User: A lone cysteine sits in the largely helical binding site of this target, a 14-3-3 domain-containing protein from Protostomia. The binder is a nanobody.

Target sequence: MSSSMSGWLTSSNISGREDLVHIAKLAEQAERYDDMATAMKAVTEKGQELGNEERNLLSVAYKNVVGARRSSWRVISSIESKTEGSERKQSMAKEYRQKIESELQRICKEVLTFSTSI

Starting nanobody: EVQLVESGGGLVQPGGSLRLSCAASGFTFSKYVMSWVRQAPGKGLEWVATILGPWIYTDYVDSVKGRFTISRDNAKKSLYLQMNSLRAEDTAVYYCAKGKSFVPGVDYDYRGQGTLVTVSS

Predicted structure:
Amino acid sequence: MSSSMSGWLTSSNISGREDLVHIAKLAEQAERYDDMATAMKAVTEKGQELGNEERNLLSVAYKNVVGARRSSWRVISSIESKTEGSERKQSMAKEYRQKIESELQRICKEVLTFSTSI
Amino acid sequence: EVQLVESGGGLVQPGGSLRLSCAASGFTFSKYVMSWVRQAPGKGLEWVATILGPWIYTDYVDSVKGRFTISRDNAKKSLYLQMNSLRAEDTAVYYCAKGKSFVPGVDYDYRGQGTLVTVSS
Repeated sequence: MSSSMSGWLTSSNISGREDLVHIAKLAEQAERYDDMATAMKAVTEKGQELGNEERNLLSVAYKNVVGARRSSWRVISSIESKTEGSERKQSMAKEYRQKIESELQRICKEVLTFSTSI
Repeated sequence: EVQLVESGGGLVQPGGSLRLSCAASGFTFSKYVMSWVRQAPGKGLEWVATILGPWIYTDYVDSVKGRFTISRDNAKKSLYLQMNSLRAEDTAVYYCAKGKSFVPGVDYDYRGQGTLVTVSS
């Protein structure tokens, strides 16, 4: 699934640091935490040290994004372990859990990449 | 060679506090998810807390939320656990754990030898 937020930011000519922070705040108000994380990741890519507000926004965004996937992972893992009598249903649950794991791995790699500049 | 050395355990009364430390070497500390896990006498390992990056993401097992704080100092290659309002059920050997994958709190490929925390009257 392509990131439509990065494409939208580009097509809307939203690349300035202050504008990205503003979009992150709108995304927070709208409870669109994937968009919020994308916007704040773009702020970190400017290379400058983050101020207190920007640090808080980045933390809020990624806490929600990671937390949601971990919660989803726990739900699907429980269903997978309790599924009996259907190889197809158990296999589908396993594949979906693995999809969620791949998302978590990507997101965690993003967070670890922030470590030295901010 | 990956090394994780825990310290700061001891005997403490209920309601007391301890601060655990973990010195890491042999890998690029800042690039890994770090966790604390514990093993109470006669029980299996329990995940306690996980930290991603220097401050961005922390998560805790429900029983310690509000009482324990995980932190790290990437420059010192050190992981910390501040434990407040300790209870008898917190008695365990505490291990510093290096993540095997990027998924927080799921897999660990290395642990230290542990530090004993005893909470007793």

How should I read the comparisons?

Advisor: Every structure and every change in binding is computed, with no measurement to confirm it. Each step mutates the incumbent, meaning the best design so far, and is judged against it. Numbering is sequential along each chain and follows no antibody scheme.

User: In the binder's CDR2, L52 rests against target C108, V111 and L112. Is the L52→S variant predicted to bind worse?

Advisor: Yes, far worse, and it cannot be placed on the target with confidence. A small, polar serine probably leaves this hydrophobic patch uncovered.

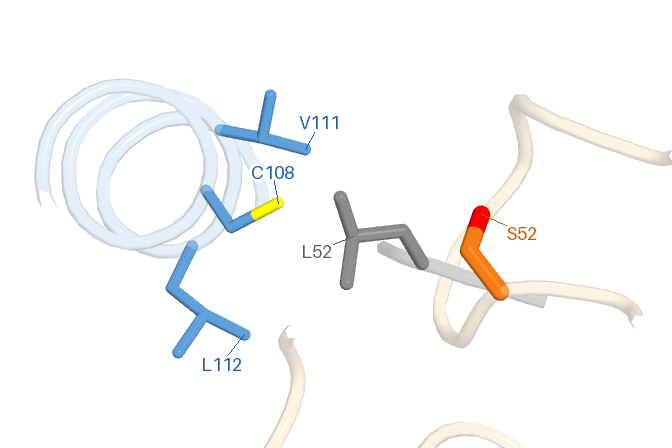
L52→S beside target C108, V111 and L112, with the old side chain gray, the new one orange and target residues blue. Each close-up shows one of several predicted models, with close polar atoms joined by dashes; some don't hold up in repeat predictions, and the text doesn't count them.

User: Could you say whether L52→I, facing the same patch, is a favourable change?

Advisor: Yes, it is predicted to be favourable, and it becomes the incumbent. Isoleucine keeps target C108, V111 and L112, while binder V33 in CDR1 now meets C108 too. Branching nearer the backbone may fit the patch better while staying just as hydrophobic.

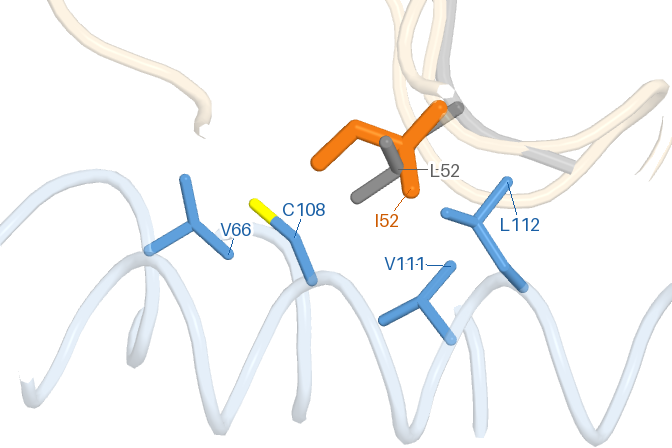
L52→I with target V66, C108, V111 and L112.

User: K31 in CDR1 grazes target L112. I56 in CDR2 lies against target V111 and F114, with a backbone hydrogen bond to S59. Is K31→V with I56→L likely to harm binding?

Advisor: Yes, the pair is predicted to be harmful. V31 stays peripheral. L56 keeps the old contacts and adds packing against target L58 and S59, but binder W55 loses L58. Leucine may crowd its neighbour, though neither mutation is tested alone.

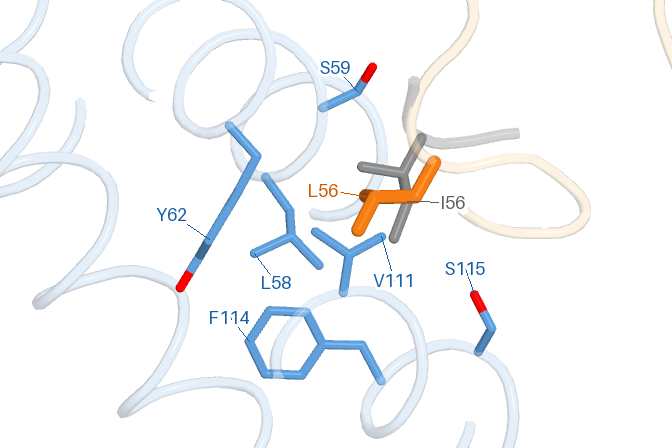
I56→L among target L58, S59, V111 and F114.

User: V103 in CDR3 contacts target W73 and L104. True or false: V103→P would outperform the incumbent.

Advisor: True, by prediction, so P103 is carried forward with I52. Proline only brushes target R70, and binder V106 loses target W73, so the contacts don't explain the gain. Proline's restricted backbone may favour a useful loop shape.

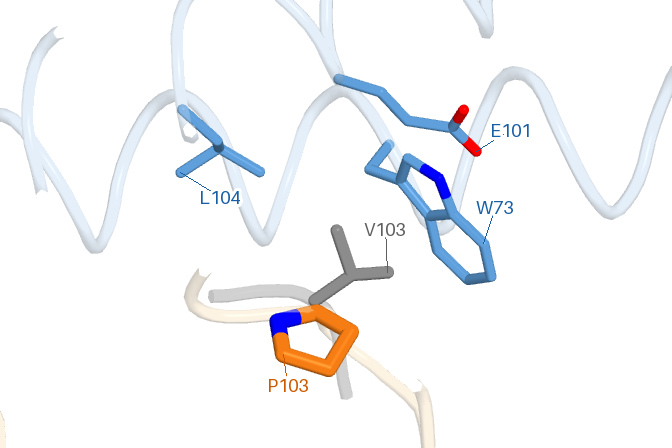
V103→P near target W73, E101 and L104.

User: In CDR2, P54 sits against target S115, and Y57 against target K63 and V66. Good or bad for binding: P54→S with Y57→N?

Advisor: Bad, as modelled. S54 hardly reaches S115. N57 keeps V66 and hydrogen-bonds to the backbone of target Y62, but gives up K63, while binder I56 gains target L58. The new contacts apparently fail to repay the lost ring packing, and either mutation could be responsible.

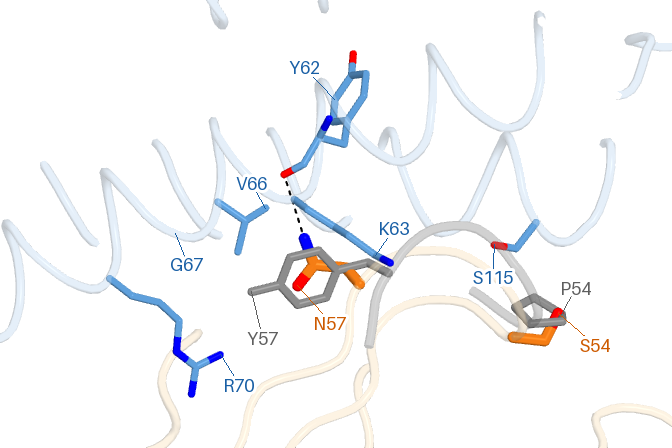
Y57→N and P54→S with target Y62, K63, V66 and S115.

User: W55 in CDR2 covers target R55, L58 and I118. True or false: the W55→G variant binds less tightly than the incumbent.

Advisor: True, it is predicted to bind less tightly. Glycine retains only a glancing contact with I118. It probably costs both the broad surface of the indole ring and some stiffness in the loop.

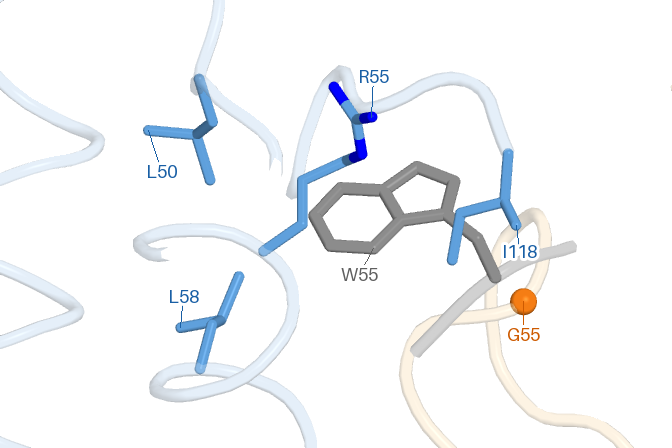
W55→G with target L50, R55, L58 and I118.

User: In CDR2, T58 has no lasting target contact, while D59 forms a salt bridge with target R70. Will T58→Q with D59→Q bind worse?

Advisor: No, about equally in the prediction, and the incumbent stays. Q58 remains unengaged, Q59 merely skims R70, and binder F102 loses target V66. The salt bridge may be worth little overall, as is common when water competes for the charges.

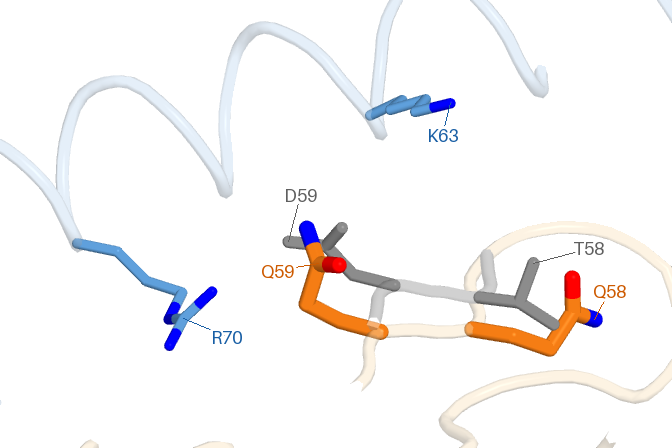
D59→Q and T58→Q near target K63 and R70.

User: G53 in CDR2 lightly touches target V111 and S115, and binder I56 holds target S59, V111 and F114. Is G53→A with I56→K favourable?

Advisor: No, it is predicted to be strongly unfavourable. A53 keeps the light contacts, but K56 has no stable partner and binder W55 loses target R55. Binder D59 gains a salt bridge to target R74, which also comes near the like charge of binder K65. I suspect that lysine's charge is unwelcome in the hydrophobic site at position 56, but this pair cannot establish that.

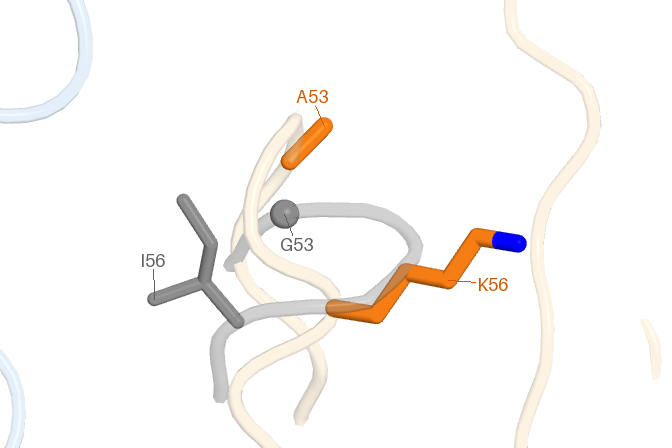
I56→K and G53→A, with the old binder laid onto the new pose and no target residue close enough to draw.

User: S101 in CDR3 rests on target Q105. Is S101→T likely to be harmful together with the same G53→A?

Advisor: No, the prediction is neutral, so neither is kept. T101 still rests on Q105 and hydrogen-bonds to its backbone, and A53 again grazes target V111 and S115. Binder I56 gains target L58, while binder I52 loses target C108, so the changes may cancel. Alanine seems tolerable, which points to lysine as the trouble in the previous step.

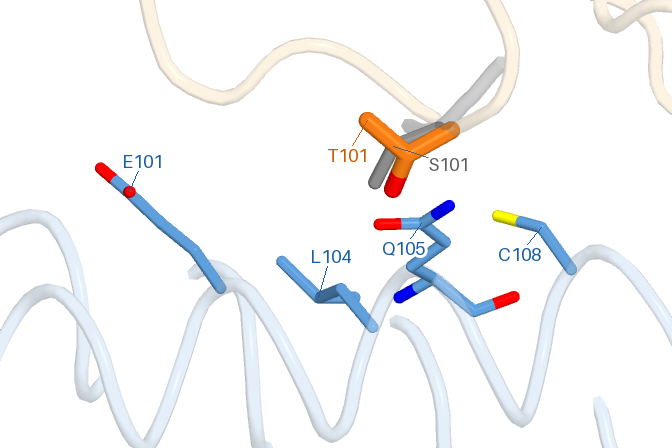
S101→T with target E101, L104, Q105 and C108.

User: Y32 in CDR1 just reaches target L112, and binder I56 packs against target V111 and F114. True or false: Y32→E with I56→V would outperform the incumbent.

Advisor: False, it is expected to underperform. E32 remains marginal. V56 keeps V111 and the backbone bond to target S59 but loses F114. In CDR3, P103 picks up target W73 and E101 as P104 releases W73. Valine may be too short, although the new charge at 32 could also matter.

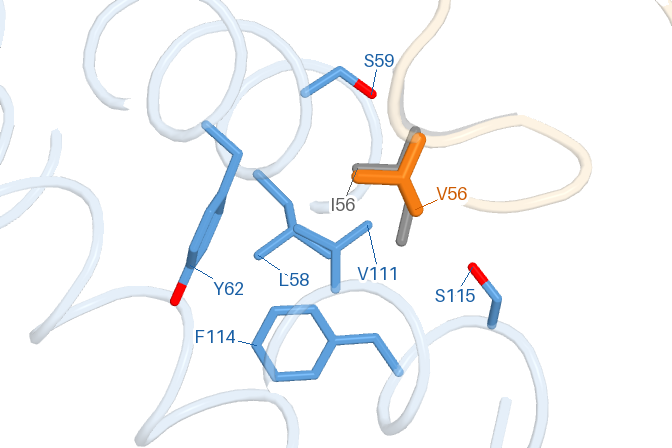
I56→V among target L58, S59, V111 and F114.

User: F102 in CDR3 lies on target V66 and R70, and binder W55 on target R55, L58 and I118. Good or bad: W55→G with F102→L?

Advisor: Very bad for predicted binding. G55 only brushes target S59, while L102 keeps V66 and trades R70 for target L104 and C108. W55→G alone costs less against this same incumbent, so leucine seems to add harm, at least once the tryptophan is gone.

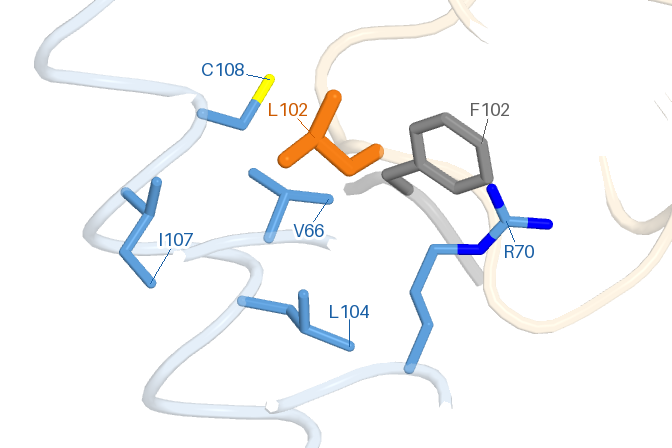
F102→L with target V66, R70, L104 and C108.

User: Binder Y57 touches target K63 and V66, and binder F102 touches target V66 and R70. True or false: Y57→V with F102→P binds less tightly than the incumbent.

Advisor: False; it is computed to bind more tightly, and both join I52 and P103 in the incumbent. V57 meets target Y62 and K63, and P102 meets target R70, L104 and C108. Binder I56 gains target L58, binder S101 gains target L104, and binder P103 forms a backbone hydrogen bond with R70. Consecutive prolines at 102 to 104 may hold CDR3 in a matching shape, but the credit belongs to the pair.

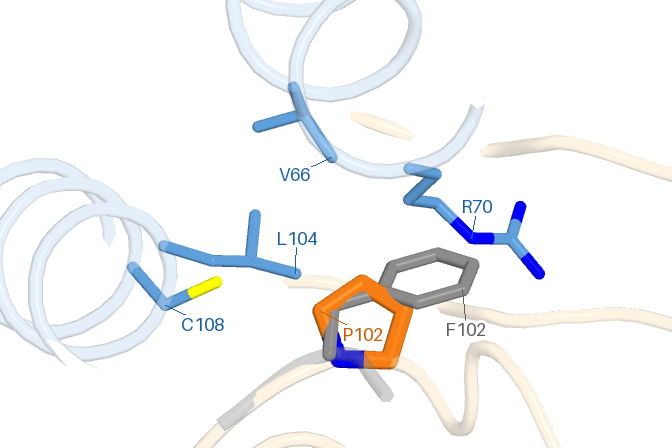
F102→P with target V66, R70, L104 and C108.

User: Binder T58 now grazes target K63. Is the T58→A variant going to bind worse?

Advisor: Yes, worse by prediction. Alanine grazes K63 too, but its neighbours shift. Binder W55 gains target L50, L58 and a backbone bond to S59, while binder I56 loses its own S59 bond and target F114, and binder V57 loses target Y62. Threonine may help by supporting the shape of CDR2.

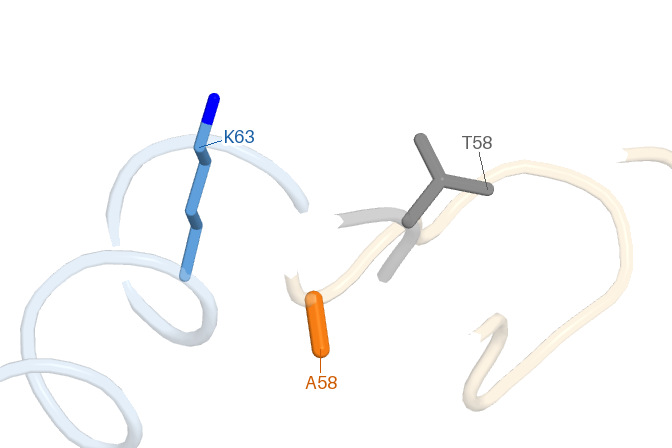
T58→A beside target K63.

User: Binder G53 now has faint contact with target L112 and S115. Could you say whether G53→L is favourable?

Advisor: No, it is modelled as unfavourable. Leucine reaches target V111 and F114, and binder W55 gains a backbone bond to target S59, but binder I52 loses target V66. The extra bulk may intrude on surface that binder I56 already uses.

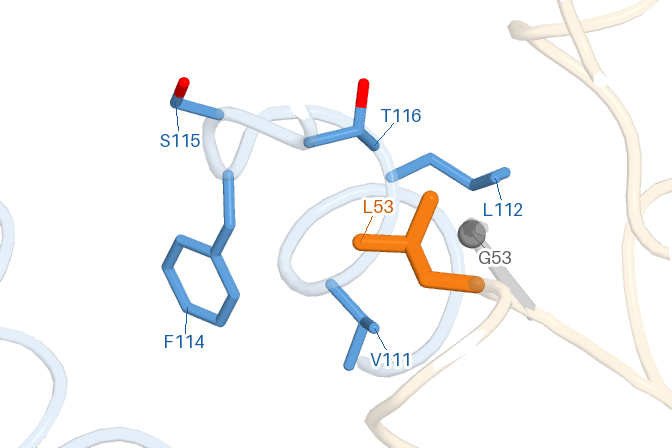
G53→L with target V111, L112, F114 and S115.

User: Binder V57 leans on target Y62 and K63, and K100 in CDR3 on target Q105. Is V57→K with K100→L likely to be harmful?

Advisor: Yes, severely so in the prediction. No reliable bound arrangement emerges, so there are no new contacts to read. Repulsion between K57 and target K63 is plausible, but its effect can't be separated from that of losing K100.

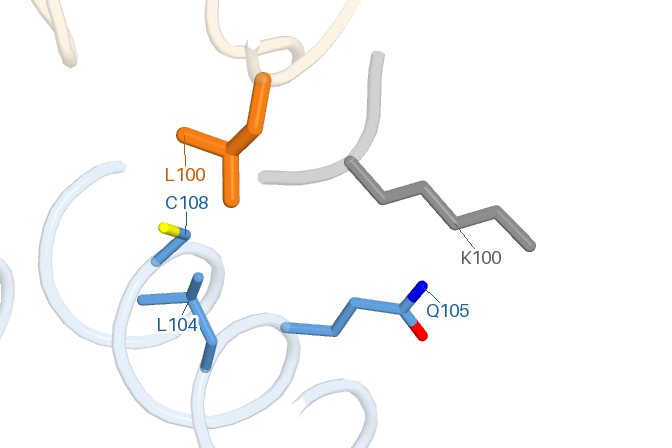
K100→L, with the variant laid onto the earlier design's pose near target L104, Q105 and C108.

User: In this incumbent, binder W55 contacts target R55 and I118. True or false: W55→G would outperform it.

Advisor: False, it is predicted to fall far behind. Glycine makes no persistent contact, binder S101 loses target L104, and binder P103 loses its bond to target R70. Since the losses reach CDR3, the tryptophan may help seat the whole nanobody.

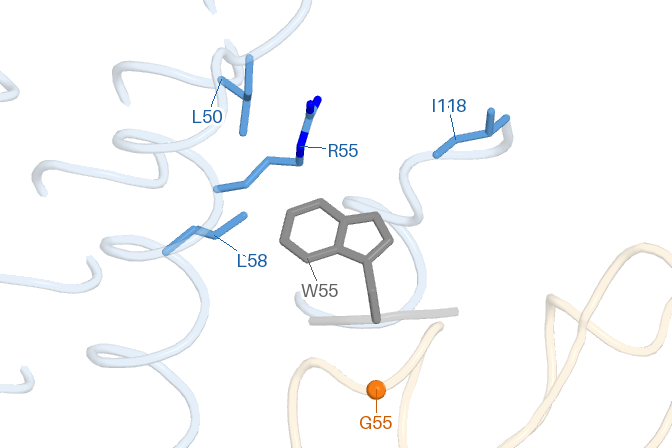
W55→G beside target L50, R55, L58 and I118.

User: Good or bad for binding: V57→L, where the valine touches target Y62 and K63?

Advisor: Bad, as computed. Leucine keeps both and adds target V66, and binder W55 gains target L58. However, binder I52 loses V66, and binder I56 loses target F114 and swaps its hydrogen bond to target S59 for simple packing. The longer side chain seems to gain contact at its neighbours' expense.

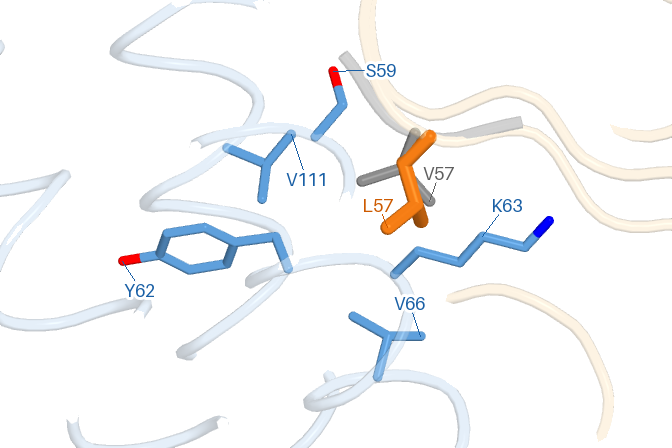
V57→L with target S59, Y62, K63 and V66.

User: Binder I56 nestles among target L58, V111, F114 and S115, with its backbone bond to S59. True or false: I56→Y binds less tightly than the incumbent.

Advisor: True, its predicted binding is weaker. Tyrosine keeps L58, V111 and the bond, and presses on S59, but loses F114 and S115. Its long, flat ring probably fits this hollow less well.

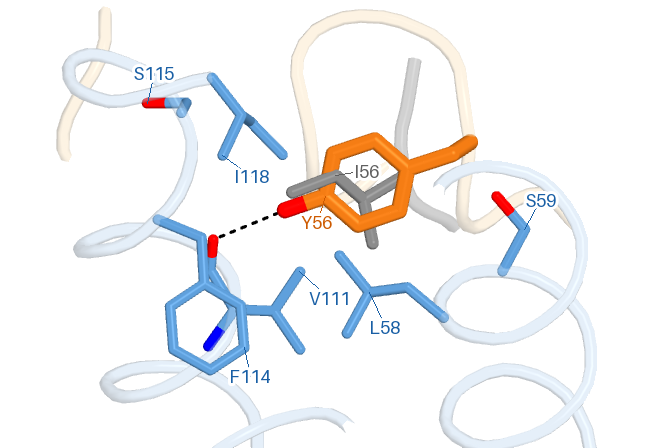
I56→Y among target L58, S59, V111, F114 and S115.

User: Starting from those same contacts, is the I56→K variant going to bind worse?

Advisor: Yes, it is predicted to be far worse. Lysine only skims target S59 and K63. Binder W55, V57 and D59 gain packing against target L58, V111 and R70 respectively, but binder P102 and P103 lose their hold on R70. Here lysine is the sole mutation, which supports the idea that this hollow resists burying a charge.

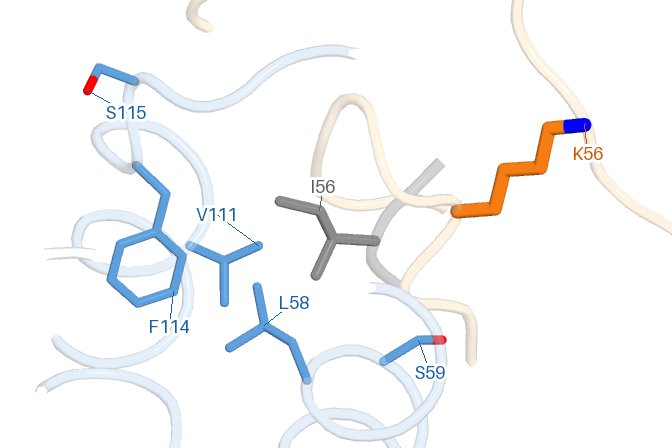
I56→K with target L58, S59, V111, F114 and S115.

User: Which design ranks best overall?

Advisor: The incumbent carrying L52→I, Y57→V, F102→P and V103→P. It is predicted to bind far better than the start, and its interface is modelled with confidence.

Its sequence: EVQLVESGGGLVQPGGSLRLSCAASGFTFSKYVMSWVRQAPGKGLEWVATIIGPWIVTDYVDSVKGRFTISRDNAKKSLYLQMNSLRAEDTAVYYCAKGKSPPPGVDYDYRGQGTLVTVSS

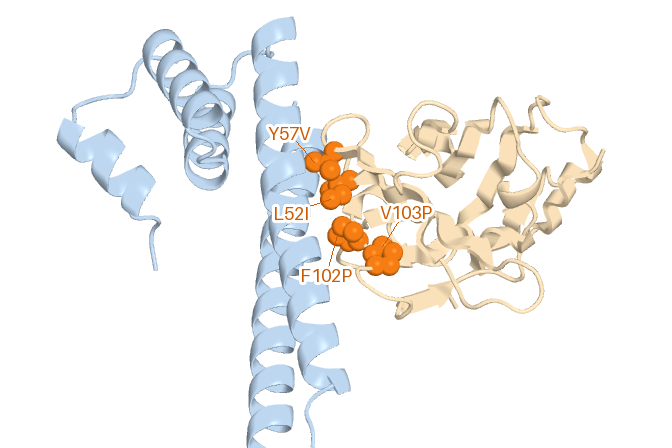
The whole final complex, with the target pale blue, the binder pale orange and side chains that differ from the start as orange spheres.

User: What does this target want from a binder?

Advisor: The predictions favour closely fitted hydrophobic side chains in CDR2. That means isoleucine at 52 over target V66, C108, V111 and L112, tryptophan at 55 against target R55 and I118, and isoleucine at 56 among target L58, V111 and F114, with a backbone bond to S59. Around these they favour a small residue at 53 and threonine over alanine at 58. Proline at 103 in CDR3 helps on its own, while valine at 57 and proline at 102 help as a pair, placing CDR3 against target R70, L104 and C108. The salt bridge from binder D59 appears dispensable in the one variant that removes it.

The predictions disfavour serine at 52, glycine at 55 and lysine at 56, as well as leucine at 53 or 57 and tyrosine at 56. An added contact is a poor guide here when it displaces those of a neighbouring residue.